# Fitting a minibinder to a phosphoglycolate phosphatase

The target is phosphoglycolate phosphatase from Desulfovibrionaceae, possibly a single domain of it: MKDRAILFDWGGTLMTSMPYYMGAGRGWSHVPAVEGVLDAVQALRSSWTIGLASNASESEDDEVRASLDTIGVGAFIDRIYTYRRVGRPKPWPDFWRYVLSDLGMQPSQVVMVGDNYMDDVWGAANVGMHAVWLNLGSPDVRKGDRYRTIHNYSELPGVLADMGFM

The starting binder is a 76-residue miniprotein: MYTEEELEEAYDELWEIIQSNDGDKDEEILERARDIVEKSPDDFDLILSDMGQRIWEDSGLSDEQVDALFSVLFSR

Co-folded model of the target and the binder:
Amino acid sequence: MKDRAILFDWGGTLMTSMPYYMGAGRGWSHVPAVEGVLDAVQALRSSWTIGLASNASESEDDEVRASLDTIGVGAFIDRIYTYRRVGRPKPWPDFWRYVLSDLGMQPSQVVMVGDNYMDDVWGAANVGMHAVWLNLGSPDVRKGDRYRTIHNYSELPGVLADMGFM
Amino acid sequence: MYTEEELEEAYDELWEIIQSNDGDKDEEILERARDIVEKSPDDFDLILSDMGQRIWEDSGLSDEQVDALFSVLFSR
């Protein structure tokens, strides 16, 4: 039983943008993976429950997984949490409370990784979780008691260790 | 409950108060944010999230001011 979870946003975090559904028989658009993300999730697999936390309002879980499969990540995602499934989006506390309850974890056991500061970083930290701001767009570095900044996924293990996740 | 247009107007008013604040409008800002949340249907939660992101990016508020505002704006 794993005692920690790490959650990723979808567009801008796992994939370079949000994919779109192309209709029956065509599936999802082919949006590239963010550089380094497959290696990162593979490295986390043995020690972390891995999830998606997304404001997607229209996609069912199996559709989300099919999209993630296009970049080879779908098999590593243990949990899918979307606005559609939860009924509330990020950064609202009820979104995170649903997630924490489903995981059976305290906030301090869970890390949110995302590119949107308000939804992903502030939202998660506000309920006591840890967060990682994935800042692909600038050299800015921000940190707080519960969050760190990375500019690429090779930095993720180091910041997780800095936040106490050996 | 707000229509989307009424929410946009309320946001514009909040934005103007934020920009004119010399430290004398901190409580008014929070009261306006609370009113926005109370009058916005749940369908608008993503719009409120986008407004919060714009405030963080462009408003010039300190981190402490942003945290106080967000604690009210995203309280439900």

On the target, the site combines loop residues (Arg88, Pro89, Pro91, Trp92, Asn116 and Arg142), helical residues (Pro93, Tyr117, Met118, Asp119 and Trp122) and Trp133 on a strand. It offers aromatic and other nonpolar surfaces alongside charged groups, and the binder meets it mainly with helices 3 and 4.

Every structure and every effect on binding here is computed, not measured. Each design makes one substitution in the running best and is compared with it.

## Helix 3

Trp56Val, in the binder's helix 3, is predicted to be harmless, with no real gain either. The tryptophan lies against the target's Tyr117, Trp133 and Arg142, whereas valine reaches only Tyr117. Meanwhile, the binder's Gln53 gains a hydrogen bond to the target's Asp119. Either the large ring adds little or the new bond compensates for its loss. The starting design remains the running best.

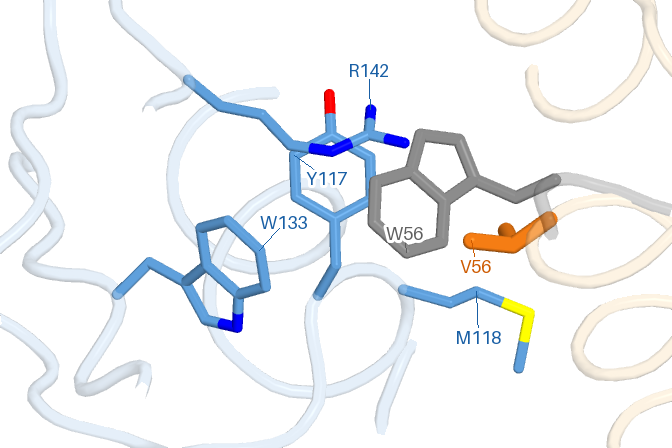
Trp56Val with target residues Tyr117, Met118, Trp133 and Arg142; in the close-ups, the old side chain is gray, the new one orange and the target's residues blue. In every panel, a dashed line is a polar contact in that particular model; the description keeps to bonds found in a majority of the models.

With Leu46Arg, also in helix 3, the binder is predicted to bind more tightly. Leucine rests against the target's Asn55, Tyr83 and Pro89, while arginine only grazes Tyr83. A flexible, charged side chain may suit this partly polar spot, but the contacts do not explain the gain. Arg46 is carried forward in the new running best.

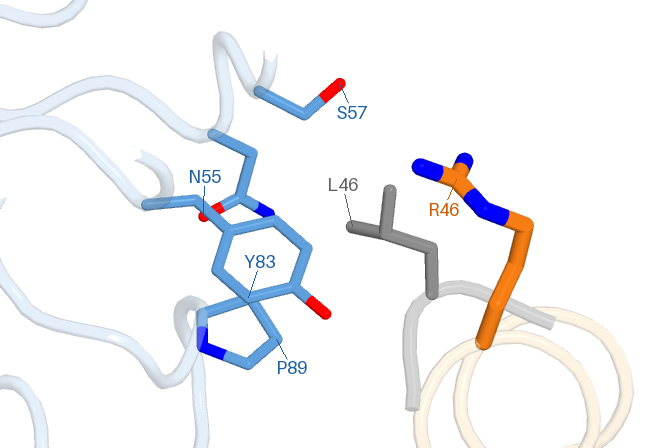
Leu46Arg with target residues Asn55, Ser57, Tyr83 and Pro89.

## Around the target's Trp92 and Met118

Phe74Glu, in helix 4, is predicted to be very harmful. The phenylalanine nestles among the target's Pro91, Trp92, Met118 and Trp122. With glutamate, the complex cannot be modelled reliably, so its contacts are unknown. A carboxylate is costly to pull out of water, and these largely nonpolar neighbors probably offer little in return. Phe74 stays.

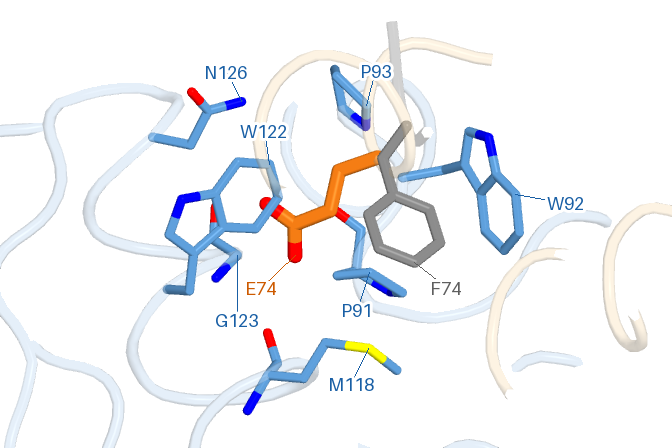
Phe74Glu laid onto the earlier design's pose, with target residues including Pro91, Trp92, Met118 and Trp122.

Predicted affinity is lower for Asp45Ser, in helix 3. Aspartate forms a salt bridge with the target's Arg88 and touches Trp92. Serine still lies against Trp92 and also meets Pro89, but it has no charge to pair with the arginine. The lost salt bridge is the likely cost, and Asp45 is kept.

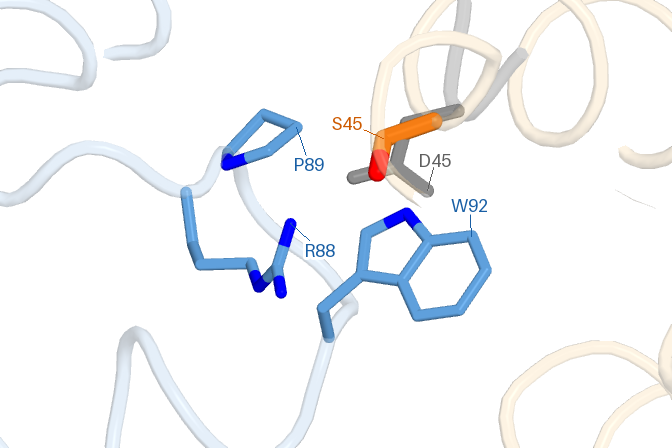
Asp45Ser with target residues Arg88, Pro89 and Trp92.

Phe74Tyr is predicted to bind far more weakly. Tyrosine keeps the same target neighbors as phenylalanine: Pro91, Trp92, Met118 and Trp122. Elsewhere, the binder's Val37 and Arg76 come against Trp92, and its Asp67 trades a hydrogen bond to Tyr117 and a close fit against Trp122 for a hydrogen bond to Trp122. The added hydroxyl may crowd the pocket or lack a partner there. Like glutamate, tyrosine brings polar oxygen to a spot that seems to prefer plain hydrocarbon, and it is dropped.

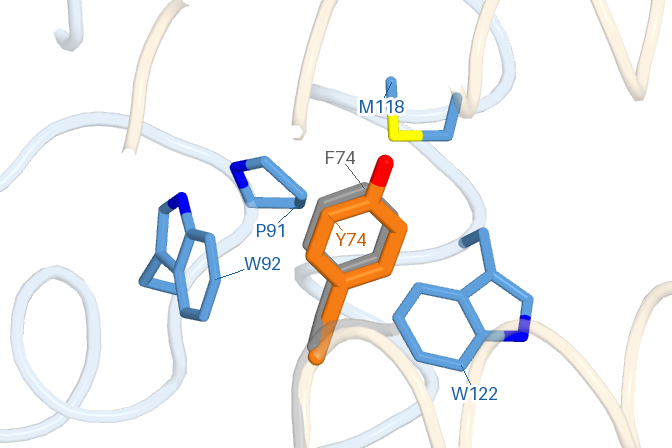
Phe74Tyr with target residues Pro91, Trp92, Met118 and Trp122.

Gly52Ala, in helix 3, sharply lowers predicted affinity. Glycine only skims the target's Met118, and alanine's methyl group presses against it. At the same time, hydrogen bonds from the binder's Gln53 to Asn116 and from its Asp67 to Tyr117 disappear, as does the contact between its Phe70 and Tyr117. Alanine usually suits a helix better than glycine, but here even a methyl seems to wedge the two proteins apart. Gly52 is retained.

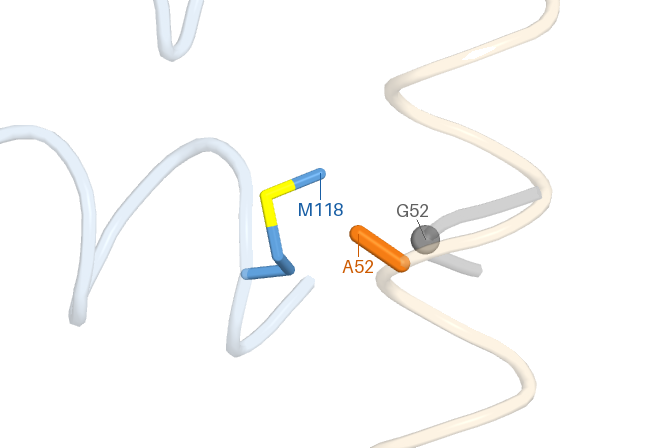
Gly52Ala with the target's Met118.

## Near the target's Tyr117 and Arg88

Asp67Lys, in helix 4, is predicted to be harmful. Aspartate hydrogen-bonds to the target's Tyr117 and leans on Trp122. Lysine merely brushes those residues and Tyr147, and the binder's Phe70 loses touch with Tyr117. A short hydrogen-bond acceptor appears to fit better than a long, positive side chain, especially with the target's Arg142 in the vicinity. The running best keeps Asp67.

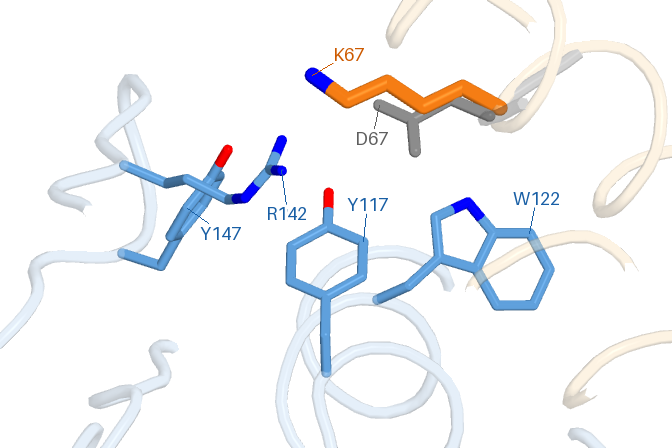
Asp67Lys with target residues Tyr117, Trp122, Arg142 and Tyr147.

The design carrying Leu48Arg, in helix 3, is predicted to bind more weakly. Both side chains lie against the target's Trp92, but arginine also puts a positive charge near the target's Arg88. Repulsion is a plausible cause, in keeping with the preference for aspartate at binder position 45. Leu48 stays.

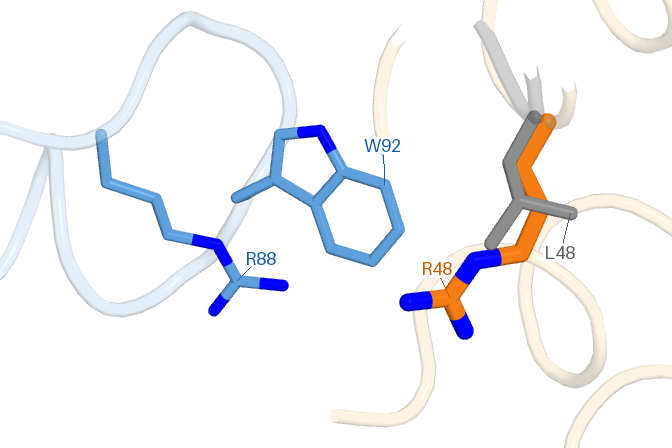
Leu48Arg with target residues Arg88 and Trp92.

## The binder's N-terminal region and helix 3

Leu7Ala, in helix 1, is predicted to be helpful. Neither leucine nor alanine makes lasting contact with the target, so the interface offers no explanation. The smaller residue might change how the binder's own helices settle together. Ala7 joins Arg46 in the running best.

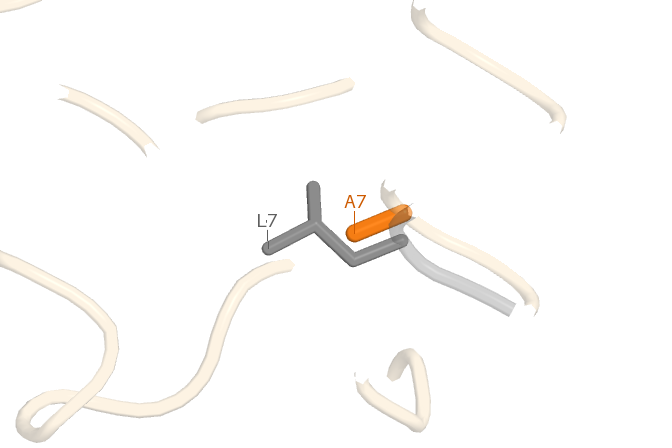
Leu7Ala, with no target residue close enough to be drawn.

For Gln53Leu, in helix 3, predicted affinity is lower. Glutamine hydrogen-bonds to the target's Asn116 while resting on Met118, and leucine is only in faint contact with either. Glutamine's carbon chain and polar tip seem to serve both neighbors, whereas leucine has no side-chain group that can form the bond. Gln53 is kept.

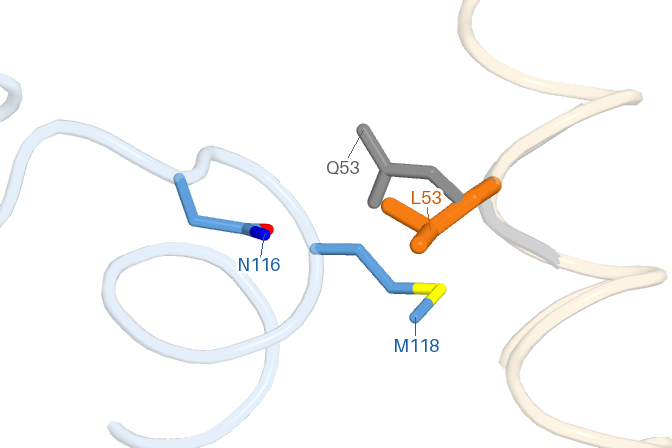
Gln53Leu with target residues Asn116 and Met118.

Tyr2Met leaves predicted affinity about where it was. The position lies in a loop at the binder's N terminus, and neither side chain engages the target consistently, which fits the lack of effect. The running best is unchanged.

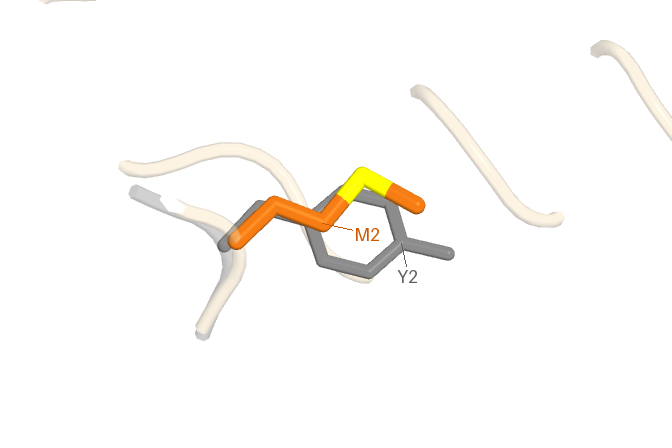
Tyr2Met, with no target residue close enough to be drawn.

Ser49Val, in helix 3, is predicted to be harmful. Serine sits lightly against the target's Met118 and Asp119, while valine contacts Trp92 instead. That new nonpolar contact is apparently not enough. A small hydroxyl probably suits the space beside Asp119 better than a branched hydrocarbon, and valine is also a modest helix former. Ser49 remains.

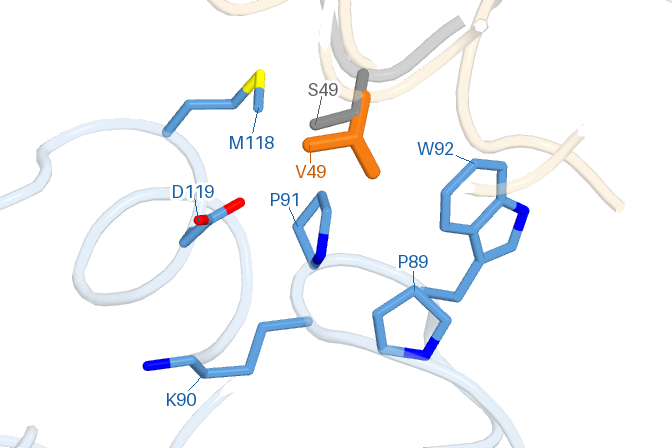
Ser49Val with target residues including Trp92, Met118 and Asp119.

## Helices 4 and 2

Phe74Tyr, now made in the binder carrying Ala7, is again predicted to bind far more weakly. The ring still meets the target's Pro91, Trp92, Met118 and Trp122. The binder's Ser49 gains a hydrogen bond to Trp92, and its Arg76 touches Trp92 but approaches the like-charged Arg88. Close contacts are lost from binder Trp56 to target Trp133, from Asp63 to Arg142 and from Asp67 to Trp122. The details differ between the two backgrounds, but in both the hydroxyl seems to unsettle the wider interface. Phe74 is retained.

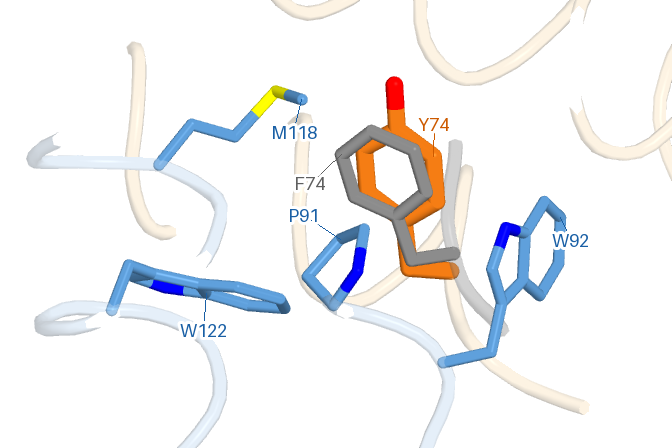
Phe74Tyr with target residues Pro91, Trp92, Met118 and Trp122.

Predicted affinity is much lower with Phe70Gly, in helix 4. Phenylalanine covers the target's Tyr117, Met118 and Trp122, while glycine scarcely reaches the latter two. The binder's Asp67 gives up its bond to Tyr117 and its fit against Trp122, and its Asp63 no longer nestles against Arg142. New hydrogen bonds, from binder Ser49 to Trp92 and the Lys90 backbone and from Asp67 to Trp122, do not make up the difference. Removing the ring probably leaves a hydrophobic gap, and glycine may also loosen the helix. Phe70 stays.

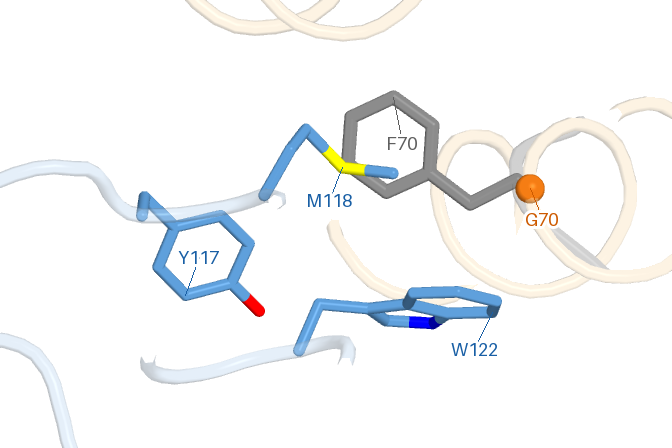
Phe70Gly with target residues Tyr117, Met118 and Trp122.

Arg34Glu, in helix 2, is predicted to be neutral. Neither residue stays in contact with the target, which may be why reversing the charge matters so little, although the binder's Asp63 loses its snug fit against the target's Arg142. The substitution is not carried forward.

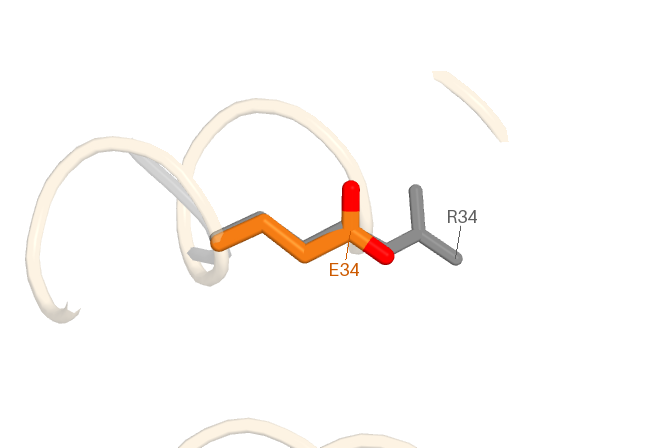
Arg34Glu, with no target residue close enough to be drawn.

## The resulting complex

The best design overall is Leu7Ala/Leu46Arg. It is predicted to bind far more tightly than the starting binder, and its interface is modelled with confidence, although direct contacts explain neither gain.

Its sequence is: MYTEEEAEEAYDELWEIIQSNDGDKDEEILERARDIVEKSPDDFDRILSDMGQRIWEDSGLSDEQVDALFSVLFSR

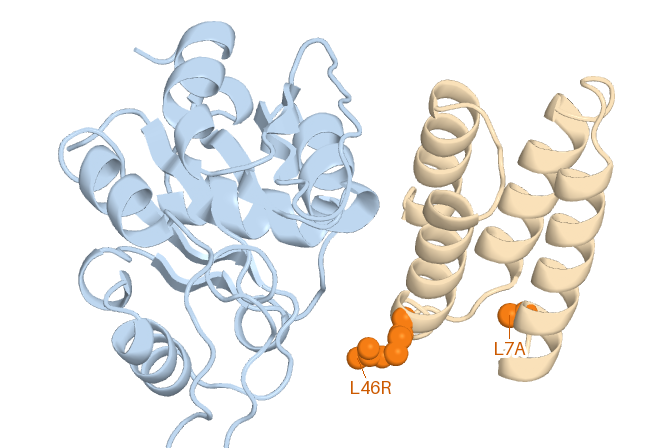
The whole final complex, with the target pale blue, the binder pale orange and the side chains that differ from the start as orange spheres.

## What this target wants

The predictions favor a hydrophobic center, with the binder's Phe70 and Phe74 covering the target's Met118, Trp122 and neighboring rings. They also favor glycine at binder position 52, apparently leaving room for Met118, and nonpolar Leu48 against Trp92.

Around that center, they favor matched polar groups on the binder: Asp45 for the target's Arg88, Gln53 for Asn116, Asp67 for Tyr117 and a small Ser49 beside Asp119. The binder's Asp63 forms a salt bridge with Arg142, though its importance is untested. Position 56 tolerates valine, and arginine is preferred to leucine at 46.

The changes to avoid, by these predictions, are a hydroxyl or negative charge at binder position 74, loss of the ring at 70, added bulk at 52, loss of the acid at 45, positive charge at 48 or 67, and branched hydrocarbons in place of the polar side chains at 49 and 53.